Engineer: The target is a hemerythrin-like domain-containing protein from the Sinorhizobium/Ensifer group, and its site is a mostly helical surface with a short stretch of loop. The binder is a nanobody.

Target sequence: MQQQFSEHHELGQAYRELLSLCDRLETLADSIPRRIDLTSCRVIMTELPEKLRRVHALEEKILFPAVEDRRATDDRDALIARLRAEHDQDERAAAELVHVLKAVLDNRASLSWDAIGYMLRGFFETVRRHVATERLLLWRHA

Starting nanobody: QVQLQESGGGLVQAGGSLRLSCAASGSTVSGNIVGWYRQAPGKQREFVAISFSVGTAYAGSVKGRFTISRDNAKNTVYLQMNSLEPEDTAVYYCNVMKVSGDYWGQGTQVTVSA

Computed backbone of the complex, before any changes:
């Protein structure tokens, strides 16, 4: 009971930190190609993969067992498999973003600014949607 | 060594359709950022479509008419082009972006007659 409350608080903090990075991504996407905030690029490259993996690890520790306890076996297995696939997909997308941002910082990016902008928006919109859905699941199963 | 070969270009009347293919060797298309670009005579190469881990995106001028897709079993990227317009006339290039660098095909000509 007390450990579970502490873990939900830790997950809430992790969500806020990840959503703050999504806000940085949105600001970056709104500013290119006119301006490139190098500090924000470095913060995103440094923090995004780690903070995303932390959210996913906490969700897998806290949320997935709660979902397993409350659903029929087949529905449970399908939902958990989908959530794990989304975690894997988002982590690969974060790695893609970091690679692209590194190329931008090294002045060797070959993708057009339009393509970079679409990648940035696709990523933060996807993460925001996933966080919102998983927070609702956590609320219903906690 | 990564090699990309485009095919499927040709001459088509306005309103028609073409499907471009890009066969890859020396690397997989799965797990990489892939895209299509085009270059009309006297113009700079321009973005057409991209496929990445969380989605696809299109230039505004082709959105709703063109669709990028992949067939991982055939190691091939596709561009389905519908409702073609004379302004779509260009050489179309396939692109694969890897950590080791960007790779481009030789291009395939698409010509849309009025």
């Amino acid at each position: 009971m007390q450990q579970q409350f502490s873990e939900h608080h830790e997950l809430g903090q992790a969500y806020r930190e990840l959503l703050s990075l999504c806000d940085r991504l949105e600001t970056l996407a709104d500013s290119i190609p006119r301006r490139i905030d190098l500090t924000s690029c470095r913060v995103i490259m440094t923090e995004l993969p780690e903070k995303l993996r932390r959210v996913h690890a906490l969700e897998e520790k806290i949320l997935f067992p709660a979902v397993e306890d409350r659903r029929a076996t087949d529905d449970r297995d399908a939902l958990i498999a989908r959530l794990r696939a989304e975690h894997d997909q988002d982590e690969r997308a974060a790695a893609e973003l970091v690679h692209v941002l590194k190329a931008v910082l090294d002045n060797r990016a070959s993708l057009s600014w339009d393509a970079i902008g679409y990648m940035l928006r696709g990523f933060f919109e996807t993460v925001r949607r996933h966080v919102a859905t998983e927070r609702l699941l956590l609320w219903r199963h906690a | 060594q990564v090699q990309l070969q485009e095919s499927g270009g040709g001459l088509v009347q306005a309103g028609g359709s073409l499907r471009l293919s890009c066969a890859a060797s020396g690397s997989t298309v799965s797990g990489n950022i892939v895209g299509w670009y085009r270059q009309a005579p006297g113009k700079q190469r321009e973005f057409v479509a991209i496929s990445f881990s969380v989605g696809t995106a299109y230039a505004g001028s082709v959105k709703g008419r063109f669709t990028i897709s992949r067939d991982n079993a055939k190691n091939t990227v596709y561009l389905q082009m519908n409702s073609l317009e004379p302004e779509d006339t260009a050489v179309y290039y396939c692109n694969v972006m890897k950590v080791s660098g960007d790779y481009w095909g030789q291009g395939t000509q698409v010509t849309v007659s009025a």

How do they meet?

Analyst: Every structure and binding outcome here comes from computational prediction, not measurement. Numbering runs sequentially along each chain, without an antibody scheme. The binder's CDR2 lies against target Q89, A93, E96, A115, Y118 and M119, supported by I33 in CDR1 and F47 in the framework. CDR3 reaches target H99, V100, S110 and L111. Each mutant is compared with the template, the best design so far.

Engineer: Does binding survive F52→V + S53→D intact?

Analyst: No, it is predicted to weaken. In the template's CDR2, F52 rests on target M119, while S53 touches target A93 and hydrogen-bonds to Q89 and E96. An aspartate might repel E96, but the mutant cannot be placed reliably, and neither substitution can be singled out.

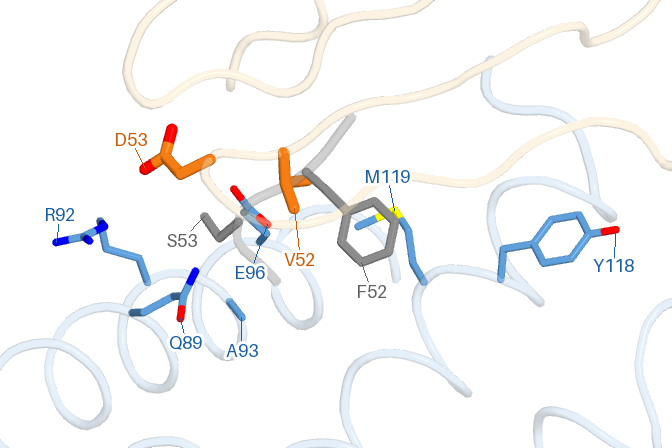
F52→V + S53→D laid onto the template's pose, with old side chains gray, new ones orange and target Q89, R92, A93, E96, Y118 and M119 blue. In every panel, a dashed line is a polar contact in that particular model; the description keeps to bonds found in a majority of the models.

Engineer: Does F52→L + V99→I do anything to binding at all?

Analyst: Yes, it weakens predicted binding. Leucine removes the aromatic ring over target M119, and isoleucine enlarges the CDR3 residue against target H99. The mutant's pose is too uncertain for contacts to explain the loss.

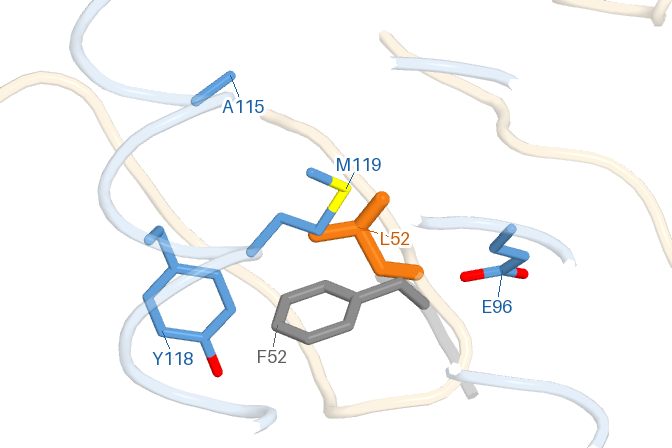
F52→L with target E96, A115, Y118 and M119.

Engineer: Would Y58→F be a gain or a loss?

Analyst: Neither one, as modelled. Y58 in CDR2 hydrogen-bonds through its backbone to target Y118, whereas F58 only grazes that residue. The binder's hydroxyl seems dispensable, and the template stays.

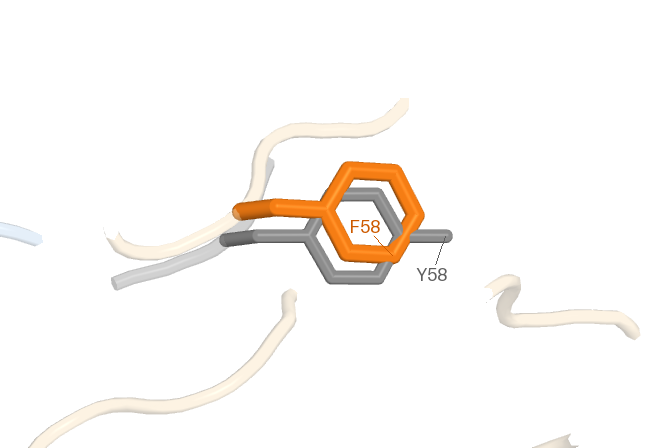
Y58→F, with no target residue near enough to draw.

Engineer: Is binding lower or higher after V99→I alone?

Analyst: Neither; it is predicted to be essentially the same. Isoleucine keeps valine's contact with target H99 and adds a backbone hydrogen bond, to no evident benefit. V99 stays, and F52→L becomes the likelier cause of that pair's earlier loss.

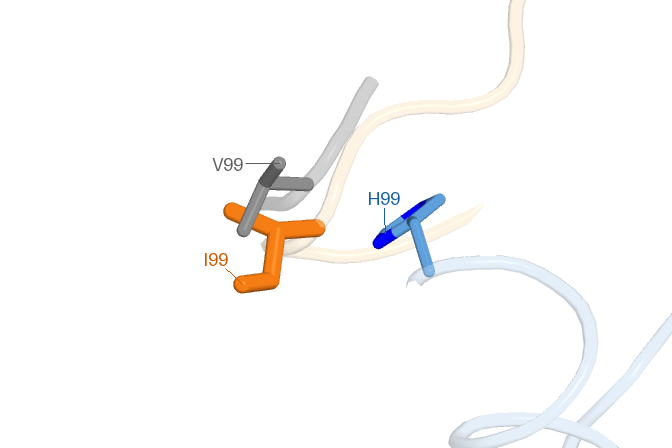
V99→I beside target H99.

Engineer: Does binding survive A57→G + M97→N intact?

Analyst: Yes, and the prediction improves greatly, making this the template. In CDR3, M97 lies against target H99, V100 and L111. Asparagine keeps the L111 contact and hydrogen-bonds to H99 and S110, so a short amide may suit this partly polar patch. In CDR2, glycine gives up most of alanine's contact with target Y118, while binder F52 now reaches it. Binder F47 also gains target S112, and binder V54 gains target G122. The credit belongs to the pair.

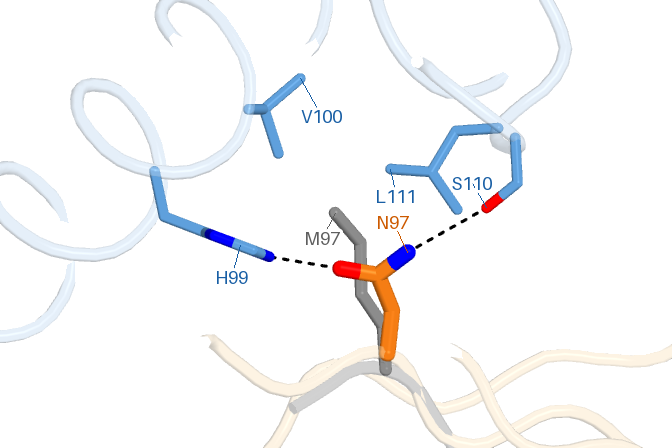
M97→N among target H99, V100, S110 and L111.

Engineer: Does S53→L do anything to binding?

Analyst: Yes, it sharply weakens computed binding, so the template stays. Leucine keeps the backbone hydrogen bonds to target Q89 and E96 and spreads over Q89, R92 and A93, but loses serine's side-chain bond to E96. Binder I33 and I50 also come off target M119, and binder V54 off target G122. In this setting, those losses apparently outweigh the added packing.

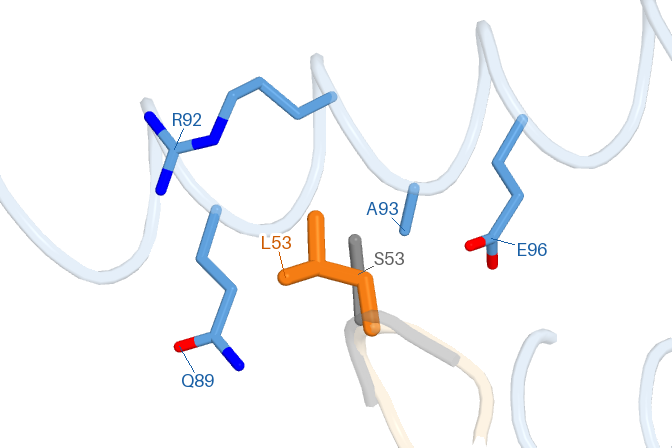
S53→L with target Q89, R92, A93 and E96.

Engineer: Would V54→L be a gain or a loss?

Analyst: A predicted gain, and it joins the template. Both side chains at this CDR2 position touch target Q89, A93 and T126, but leucine trades G122 for F123. Its longer reach to an aromatic residue plausibly improves hydrophobic packing. Meanwhile, binder I33 takes over from I50 against target L111.

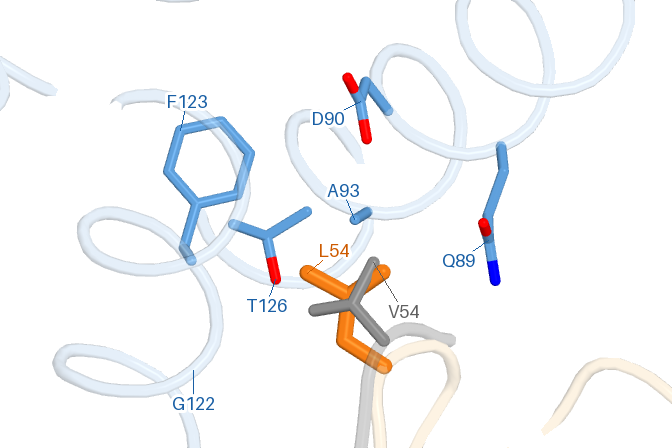
V54→L among target Q89, D90, A93, G122, F123 and T126.

Engineer: Is binding lower or higher after S53→G + Y58→P?

Analyst: Lower, in the prediction. Glycine retains the backbone hydrogen bond to target E96 but loses the side-chain one. Proline keeps the backbone bond to target Y118 and adds packing there, while framework Y37 loses its bond to the backbone of target S112. Either the lost bonds or altered CDR2 flexibility could be responsible, and neither substitution is kept.

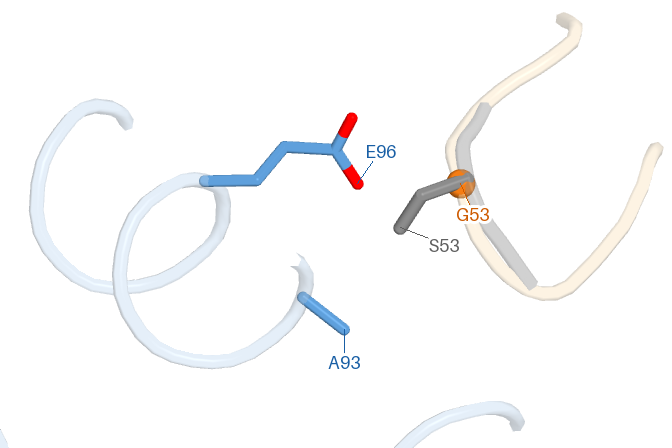
S53→G beside target A93 and E96.

Engineer: Does binding survive D102→L intact?

Analyst: Yes, intact as modelled, and the template is unchanged. D102 in CDR3 touches and hydrogen-bonds to target S110, whereas leucine simply leans on A109 and S110. Binder N97 also loses its bond to S110. At target S112, binder Y37 gains a hydrogen bond and F47 loses contact. These changes may cancel out.

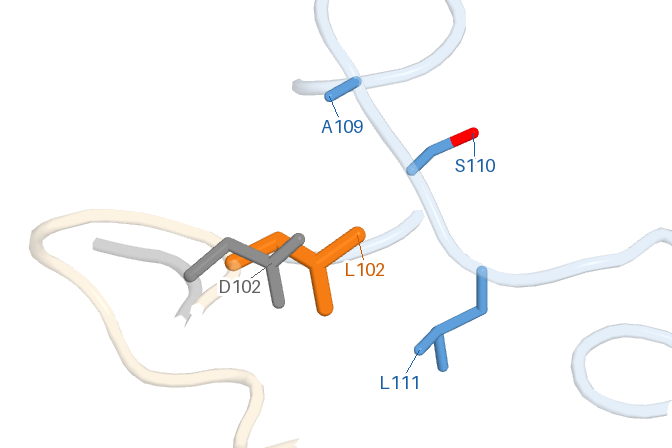
D102→L with target A109, S110 and L111.

Engineer: Does F52→V + N95→F do anything to binding?

Analyst: Yes, it is predicted to weaken it severely. Valine still meets target M119 but loses the ring's contact with Y118. In CDR3, F95 presses on target L111, which N95 hardly reaches. Binder I33 and N97 lose L111, and binder I50 shifts to it from M119. Both a gap at 52 and crowding at 95 are plausible causes.

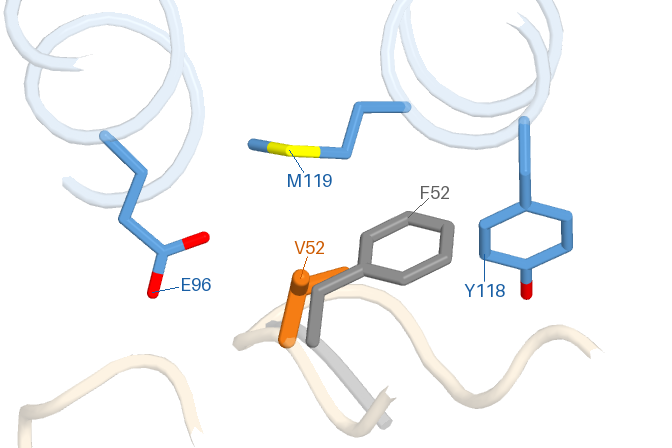
F52→V with target E96, Y118 and M119.

Engineer: Would F52→Y + T56→M be a gain or a loss?

Analyst: A computed loss. Tyrosine preserves the packing on target Y118 and M119 and adds a hydrogen bond to the Y118 backbone. Position 56 in CDR2 only brushes Y118, before and after. The contacts don't explain this result.

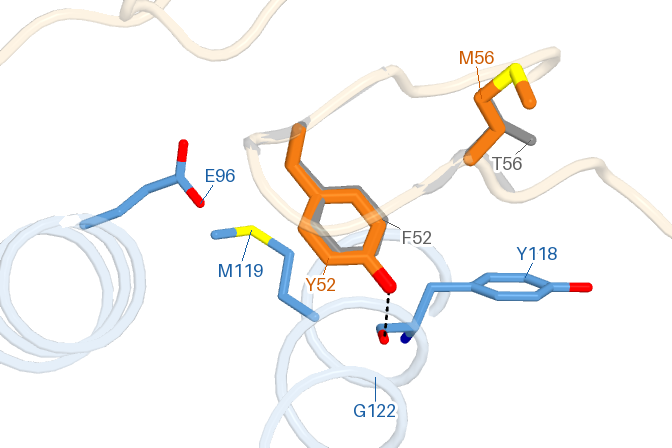
F52→Y + T56→M with target E96, Y118, M119 and G122.

Engineer: Is binding lower or higher after S53→R + V99→L?

Analyst: Neither; the prediction is about the same, so the template stands. Arginine loses serine's side-chain bond to target E96 but keeps the backbone one, hydrogen-bonds to Q89 and lies along Q89, R92 and A93. The nearby positive charge of R92 may offset those gains. Binder L99 meets target H99 as valine does.

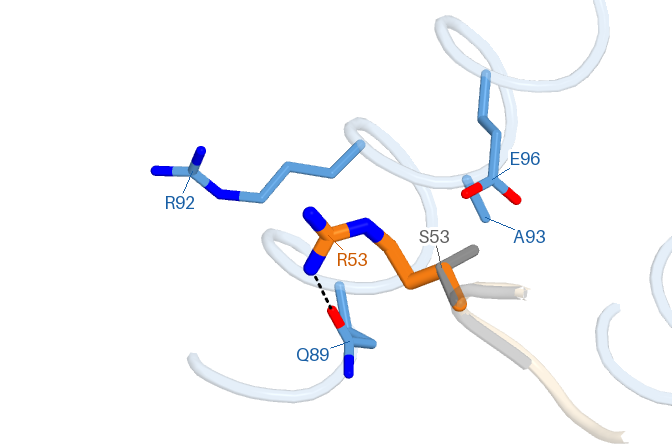
S53→R with target Q89, R92, A93 and E96.

Engineer: Does binding survive S53→L + D102→S intact?

Analyst: Yes, and it is predicted to improve, so both enter the template. Leucine exchanges serine's side-chain bond to target E96 for packing on Q89, R92 and A93, keeping the backbone bond to E96. Binder S102 holds the hydrogen bond to target S110 without aspartate's packing or charge.

The contrast with S53→L alone suggests that context matters. With L54 present, S53 already lacks its contacts with target Q89 and A93, and this time leucine costs no packing on target M119. But D102→S could also account for the gain.

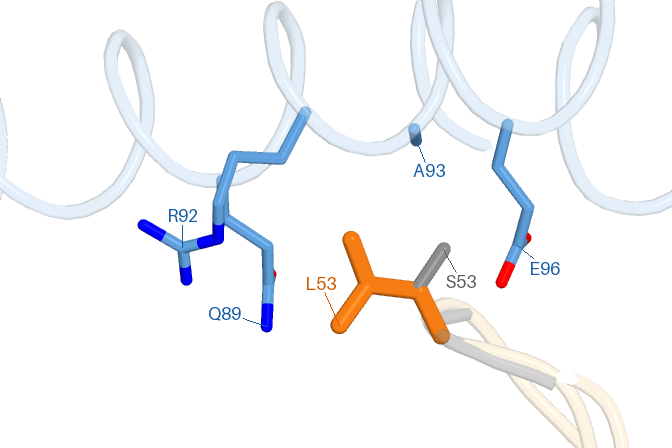
S53→L beside target Q89, R92, A93 and E96.

Engineer: Does T56→V do anything to binding at all?

Analyst: Not really, it's predicted to be neutral, and T56 stays. Either residue only skims target Y118, which probably explains why swapping a hydroxyl for a methyl matters so little.

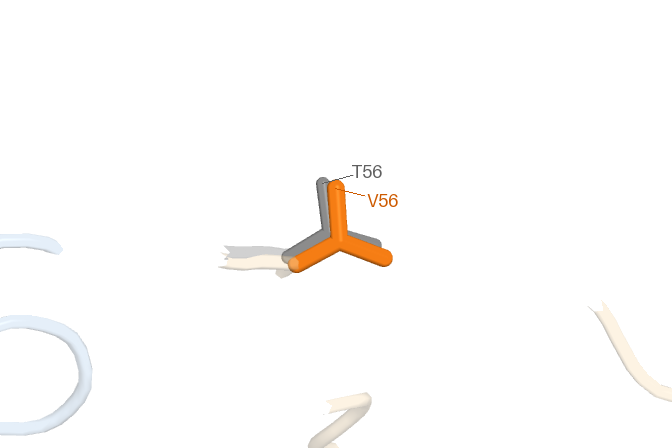
T56→V, with no target residue near enough to draw.

Engineer: Would G57→D + Y58→L be a gain or a loss?

Analyst: A large predicted loss. In the template, G57 sits at the edge of target Y118, and Y58 bonds to it through the backbone. Aspartate might crowd that spot or repel target D114, but the mutant has no dependable pose, and losing the ring at 58 could matter too.

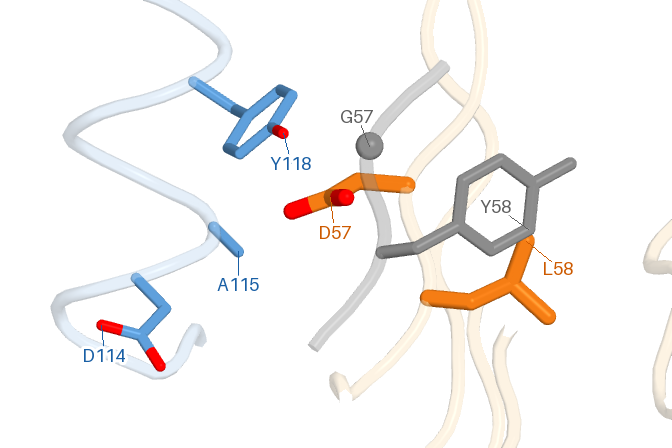
G57→D + Y58→L with target D114, A115 and Y118.

Engineer: Which design is best overall?

Analyst: The one carrying S53→L + V54→L + A57→G + M97→N + D102→S. Its predicted binding is far better than the starting nanobody's, and its interface is modelled with confidence.

Final sequence: QVQLQESGGGLVQAGGSLRLSCAASGSTVSGNIVGWYRQAPGKQREFVAISFLLGTGYAGSVKGRFTISRDNAKNTVYLQMNSLEPEDTAVYYCNVNKVSGSYWGQGTQVTVSA

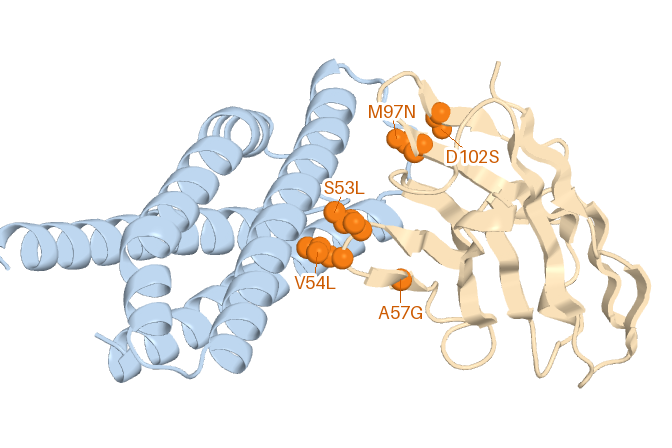
The whole final complex, with the target pale blue, the binder pale orange and side chains that differ from the start as orange spheres.

Engineer: What does this target want from a binder?

Analyst: The predictions favor hydrophobic packing on the helices. Binder F52 covers target Y118 and M119, supported by binder I33, F47 and I50, and leucine at 54 reaches target F123. Leucine at 53 suits target Q89, R92 and A93, though it is favored only in the design with L54 and S102.

Toward target H99 and S110, they favor small, neutral hydrogen-bonding side chains: N97, which arrives with G57, and S102. The binder's backbone at 53, 58 and 98 bonds to target E96, Y118 and H99 respectively, and binder Y37 bonds to the backbone of target S112. Valine at 56, phenylalanine at 58 and isoleucine at 99 are tolerated.

They disfavor replacing F52, putting aspartate at 53 or 57, adding bulk at 95, and pairing G53 with P58, although each of those warnings comes from mutants with more than one substitution.